# Interface mutations in a minibinder against NreC

The target is the bacterial oxygen regulatory protein NreC.

Target sequence: MTRARIVIADDHQILAEGIRSLLEPEFEVVAVVSDGRQLVAAAKEHLPDAIVADISMPSLNGIEAAALVRSAGVSAKIVFLTMHKDVAYARRAMESGAAGFVLKHSVSSELVTAIREALQGKTYITPLIAGELLDSYRGGDARSGDSTTRLTVRQREVLQLIAEGLSAKEVAAALKISVRTAEAHKARILESLGLQSTAELVQFAIRSGLISIE

Starting binder sequence: MSPEKRRLYEEMLRLVREYVSPENYQIVYDIVRAMAANGRPSLRGLRRLLRALRREARRAAAQ

The two are predicted to dock like this:
């Protein structure tokens, strides 16, 4: 039986190579990419069995990249990695249909197991977070008002790039659209969110979990 | 574990200590330790990671 085929997405090059080396005895790593857009392209090109993705990647975060991968018809199981023990991130990842959620600090001991279980149709959550996630469901708390659900996937892509400091010209280049179209997207995002400035867009992106601060 | 693999692991741990950012240091260190304890990583995989670490060291020296 051939080894399951994996794509790794993480913008920290040394960590990504370490993860590749950790997985290679059991899995075939067919690509290592450094941002969410590259992940979507690699997933479409390679049709992997599983994807291991940093949730906080530049340009297009892992949760949004996973949504695009699924909308493109790729059925890969998705295991997210994160630096943060944040129940809100875990909840969003699981609600997005992820097959796993693993703390980066637990990768050496948990990641191979998480991938095996994901490939079997199970869901793996780092035990440190699992109890807190379950408690959050029992508490009934749900965040609203700071959600990007009012935006299309394209609008969320544009918002993330703006929040990362790209100009309209740079956004246009990254998305292969005209500068006029990128400016129109920004205007529509501002209108949809009731915001007036780039500074407010950045603050919104942080509050909604589209980008993270350390 | 073969002497060749042991030498590669020792070199990797030294480079991790010296050149991997504080943010990722413990994660990468633990990965290298887990690979060494497991005893199964291929020499090709180990050499690939070592080359990436050496590349990072050269970038740091140039700055």

All structures and binding outcomes described here are computed, not measured.

## Helix 2 and the preceding loop

The first variant carries N24->T in binder helix 2, where the asparagine grazes target H12 and L15. Predicted binding moves downward, and the starting design remains the parent. The variant cannot be placed reliably on the target, so its contacts offer no explanation. Threonine's weak preference for helices is only a doubtful cause, since asparagine shares it.

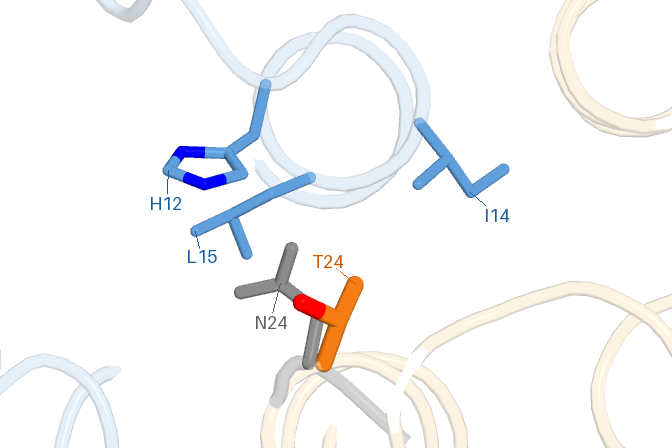
N24->T beside target H12, I14 and L15, with the old side chain in gray, the new one in orange and target residues in blue. Throughout, dashed lines are the polar contacts of just the one model drawn; the description keeps to bonds found in a majority of the models.

V20->A shortens a binder loop residue that lies just within reach of target I14. Swapped into the parent, it impairs predicted binding and is dropped. No dependable bound arrangement emerges. Given how little the valine touches the target, its role may be to support the loop leading into helix 2.

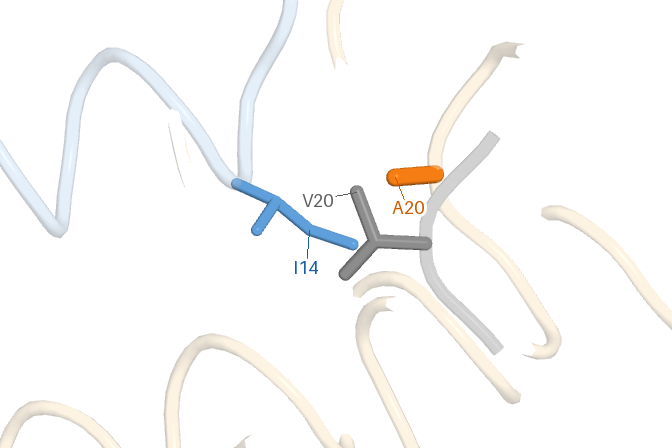
V20->A near target I14.

E10->D/M35->V alters a helix 1 residue with no persistent target contact and a helix 2 methionine that rests against target S21 and L22. Binding is predicted to improve, and this variant becomes the parent. Binder V35 meets the same residues, while D10 still makes no lasting contact. A less flexible hydrophobic side chain at 35 is a plausible cause, but neither mutation is tested alone.

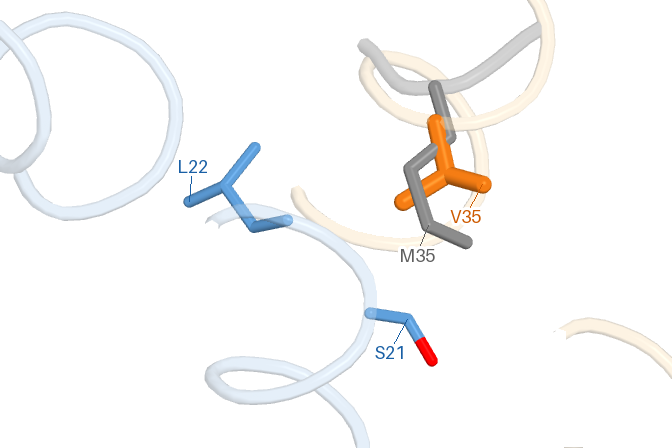
M35->V with target S21 and L22.

N38->R replaces a helix 2 asparagine that has no regular partner on the target. Predicted binding is roughly preserved, and the parent is retained. The arginine reaches target L22, while binder E23 and V28 pick up target M83 and L15, respectively. These added contacts bring no evident benefit.

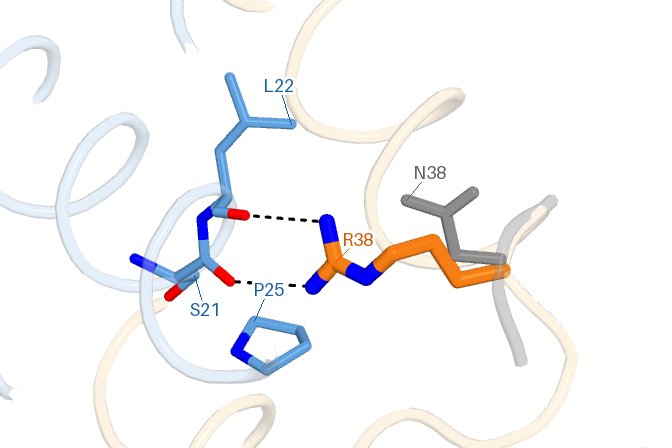
N38->R with target S21, L22 and P25.

V35->L enlarges the binder side chain lying against target S21 and L22. The predicted direction of binding is upward, and L35 is carried forward. Its partners are unchanged, so leucine probably fills the same space more closely. It also favors a helical backbone more than valine does.

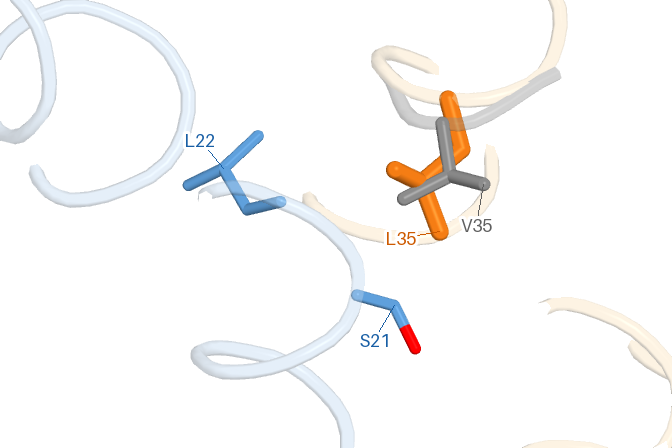
V35->L with target S21 and L22.

## The contact faces of helices 2 and 3

V28->S/R48->Q changes both helices. Binder V28 sits against target I14, and binder R48 lies along target R20 despite their shared positive charge. Together the mutations severely impair predicted binding and are discarded. The complex is too uncertain to assign new contacts. Placing a polar serine against I14 may cost more than relieving the charge repulsion gains, although the two effects are not separated.

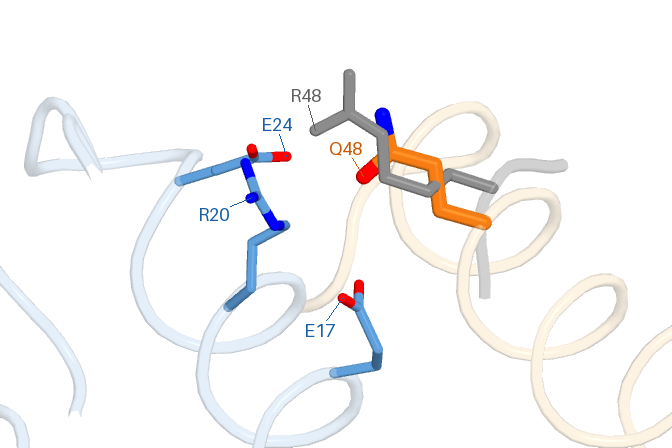
R48->Q with target E17, R20 and E24.

I27->L/D30->E makes two conservative changes in helix 2. Binder I27 nestles among target L15, M83, K104 and H105, whereas D30 only brushes target H105 and S108. Computed binding is greatly weakened relative to the parent, which is kept. No reliable placement is found. The closely surrounded position 27 is the likelier source, but this pair cannot establish that.

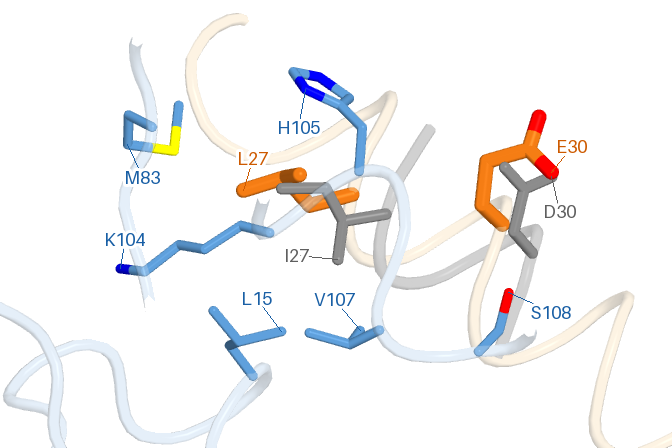
I27->L/D30->E with target L15, M83, K104, H105, V107 and S108.

R59->K exchanges one basic residue for another in helix 3, where the arginine makes marginal contact with target Q13. Modelled binding is about the same, and the parent keeps R59. The lysine has no consistent target contact, suggesting that this position is peripheral.

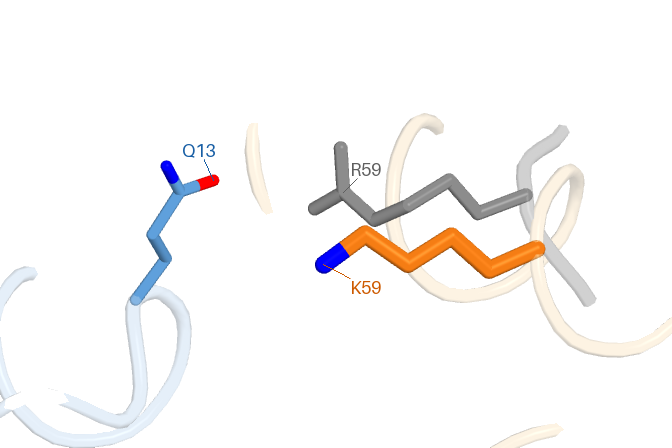
R59->K near target Q13.

L49->N/R55->S replaces a helix 3 leucine that leans on target E17 and an arginine that skims target Q13. Predicted binding falls steeply, and the pair is not retained. Binder N49 forms hydrogen bonds to target S21 and the backbone of G18, while S55 stays at the fringe of Q13. Binder R48 gains a salt bridge to target E17 and binder A52 meets target Q13 and I14, but binder I31 loses target V107. The new polar bonds may fail to repay the cost of stripping water from an amide and giving up leucine's packing. A contribution from S55 cannot be excluded.

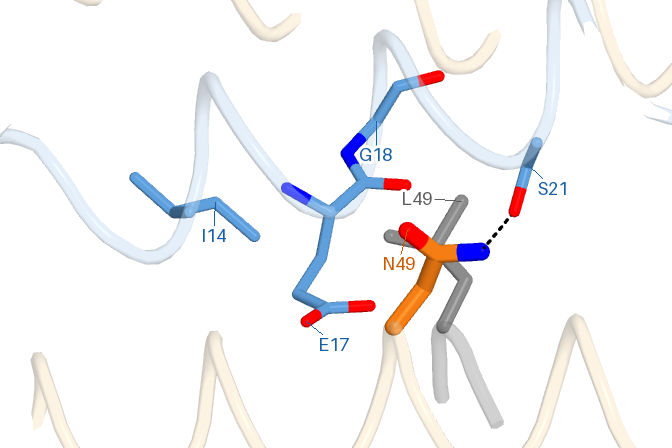
L49->N with target I14, E17, G18 and S21.

V28->L lengthens the helix 2 side chain that contacts target I14. Introduced into the parent, it boosts predicted binding and is adopted. Binder L28 still rests on I14. As at position 35, greater hydrophobic reach and a stronger helix preference could each explain a gain without new partners.

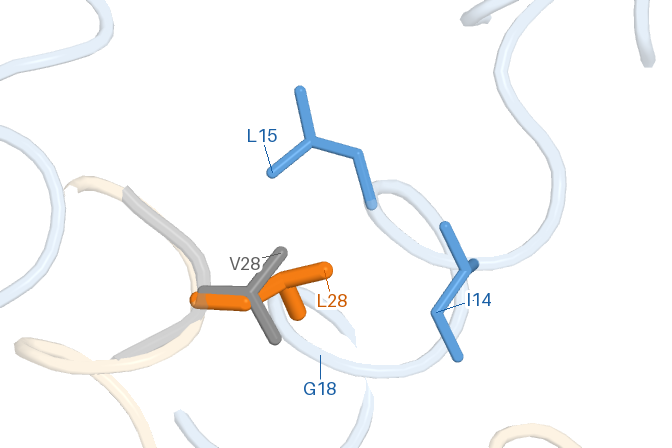
V28->L with target I14, L15 and G18.

V20->A/L49->I combines a change at the loop valine, which has no stable target contact in this parent, with an isomer of the leucine facing target E17. The prediction is for much weaker binding, so the parent stands. The variant has no trustworthy bound structure. Because V20->A is already unfavorable alone in the starting design, the loss cannot be assigned to isoleucine.

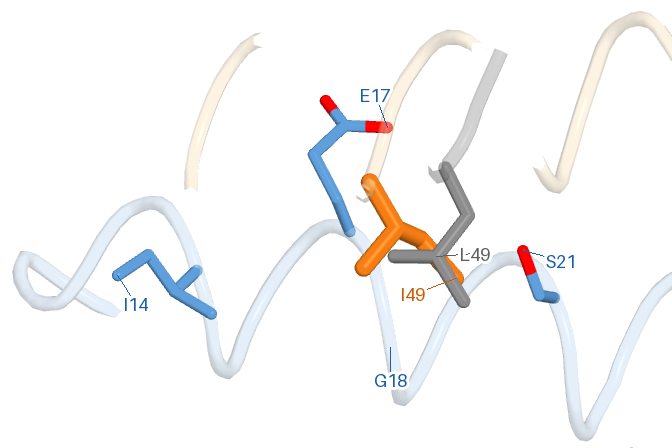
L49->I with target I14, E17, G18 and S21.

## Helix 2 and the loop that follows it

N38->R/R40->T changes helix 2 and the adjoining loop. Binder N38 has no lasting target contact, while R40 touches target P25 and lies near the similarly charged target R116. Predicted binding under this pair is improved, and both mutations enter the parent. Binder R38 forms a hydrogen bond to the backbone of target S108, and T40 keeps the P25 contact. Further along the loop, binder P41 settles against target S21 and E24, and the backbone of binder S42 bonds to E24. Since N38->R alone changes little in an earlier parent, removing the repulsive charge at 40 may let the loop approach, possibly with help from R38.

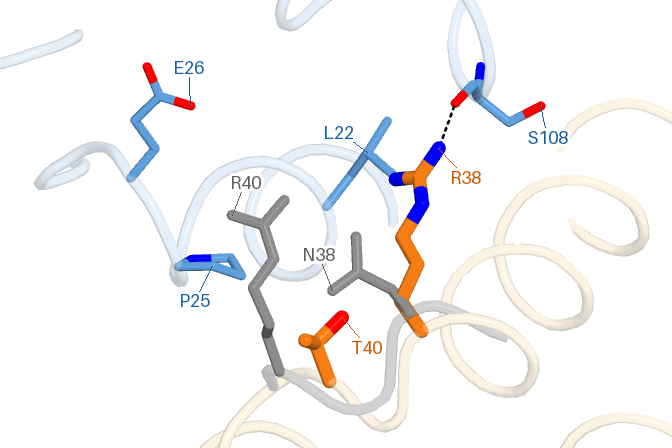
N38->R/R40->T with target L22, P25, E26 and S108.

I27->S puts a small polar residue in the helix 2 site bordered by target L15, M83, K104 and H105. Computed binding drops sharply, and the parent keeps I27. The serine forms a hydrogen bond to the backbone of target K104. Binder I31 and L49 gain target S108 and G18, respectively, but binder P41 loses its packing and S42 its backbone bond. The new hydrogen bond apparently cannot replace the nonpolar bulk of isoleucine.

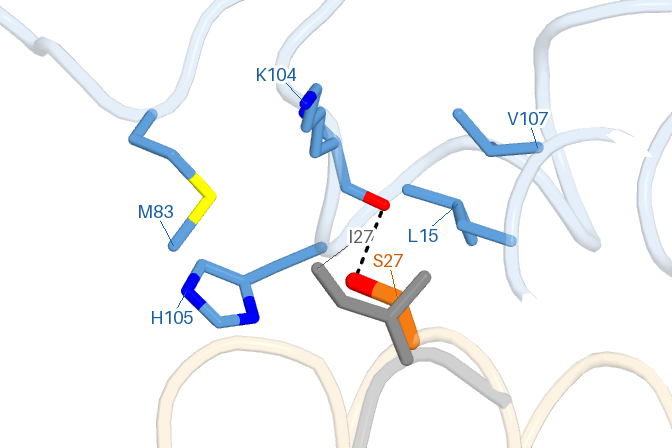
I27->S with target L15, M83, K104, H105 and V107.

I27->L, now on its own, moves the branch point of the side chain that contacts target L15, M83, K104 and H105. This swap strongly impairs predicted binding and is not kept. Leucine touches the same residues and binder L49 gains target G18, yet the binder loop again loses the P41 packing and the S42 backbone bond. Taken with the serine result, this suggests that the site needs isoleucine's shape as well as its hydrophobicity, and that a mismatch shifts how the whole binder sits.

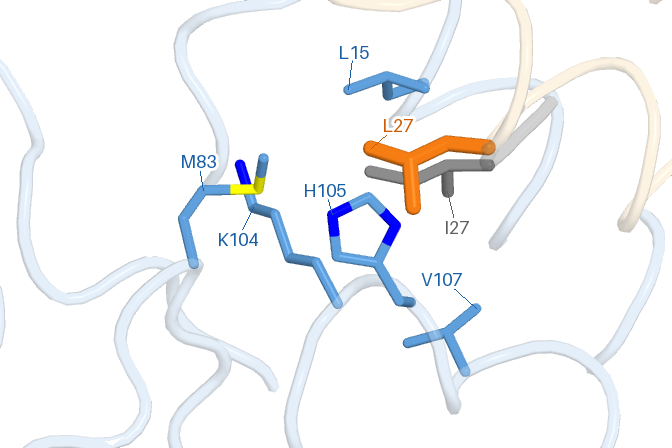
I27->L with target L15, M83, K104, H105 and V107.

P41->L replaces the loop proline that lies against target S21 and E24. Binding is expected to be far weaker than for the parent, which is retained. The leucine finds no regular target partner, binder S42 loses its hydrogen bonds to target E24, and binder A52 leaves target E17. Binder V20 and I31 gain target I14 and S108, respectively, and binder R48 forms a salt bridge with E24, without making up the loss. Proline's rigid ring probably holds the loop in a shape that presents S42 to the target.

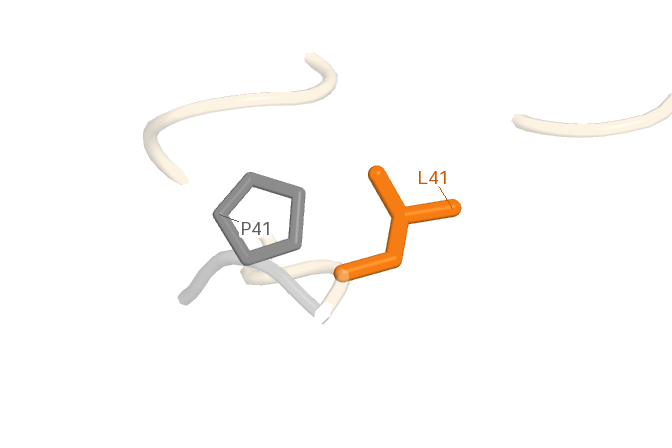
P41->L, with the old binder laid onto the new pose and no target residue near enough to draw.

## Helix 3 and the edge of helix 2

D30->P/E56->K changes a helix 2 aspartate at the margin of target H105 and S108, and a helix 3 glutamate that contacts target I14. Modelled binding is heavily impaired, and neither mutation is kept. Binder P30 grazes S108, and K56 still meets I14. Binder E23, R48 and L49 gain target M83, E17 and G18, respectively, while binder P41 and S42 lose their hold on target E24. Proline lacks the amide hydrogen that a helix needs and may distort helix 2, though the charge reversal could also contribute.

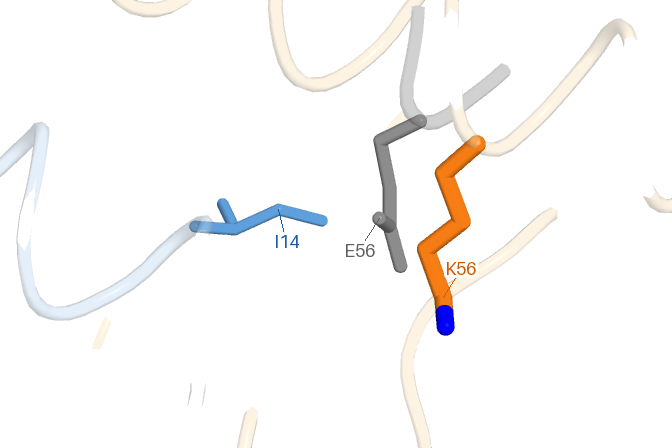
E56->K with target I14.

A52->L adds bulk where a helix 3 alanine abuts target E17. Predicted binding moves far downward, and the parent is unchanged. The leucine still contacts E17. Binder R48 gains a salt bridge to that residue, binder L49 meets target G18, and binder R55 forms a hydrogen bond to target Q13. However, binder S42 loses its bonds to target E24, and R48 leaves target R20. The larger side chain may act as a wedge that shifts helix 3 and the loop before it.

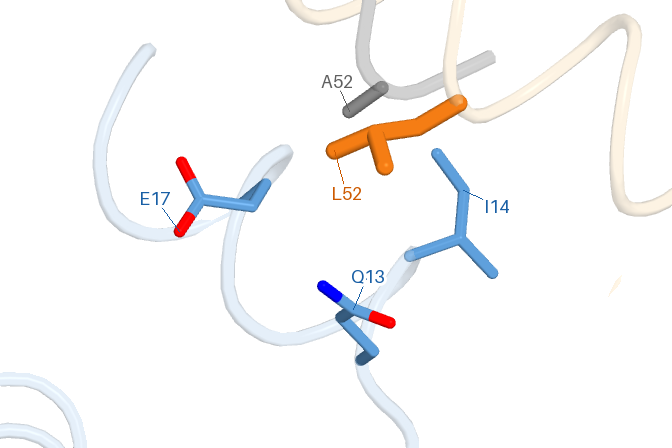
A52->L with target Q13, I14 and E17.

## The interface as a whole

The best design carries E10->D/V28->L/M35->L/N38->R/R40->T. It is predicted to bind far better than the starting design, and its interface is modelled with confidence.

Final binder sequence: MSPEKRRLYDEMLRLVREYVSPENYQILYDIVRALAARGTPSLRGLRRLLRALRREARRAAAQ

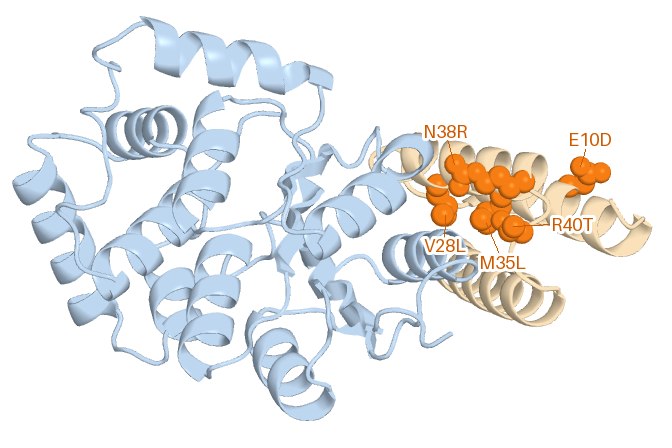
The final complex, with the target in pale blue, the binder in pale orange and side chains that differ from the start as orange spheres.

The predictions favor a hydrophobic face on binder helix 2. Position 27 calls for isoleucine against target L15, M83, K104 and H105. Leucine is the best residue tried at 28, against target I14, and at 35, against target S21 and L22. Between them, the unvaried binder I31 covers target G18 and V107. On helix 3, binder L49 and a small residue at 52 face target E17, while binder L53 and E56 meet target I14.

At the loop, the favored arrangement pairs binder R38, bonded to the backbone of target S108, with an uncharged T40. It also keeps P41 and S42 against target E24, an attachment that is weakened or lost in every variant made from the final design.

The predictions argue against reshaping binder I27, shrinking V20, enlarging A52 or replacing P41. Less certainly, because the evidence comes from paired mutations, they also disfavor polar residues at 28 and 49 and proline within helix 2. Overall, they favor close nonpolar fit and a well-seated loop over extra hydrogen bonds or salt bridges gained at their expense.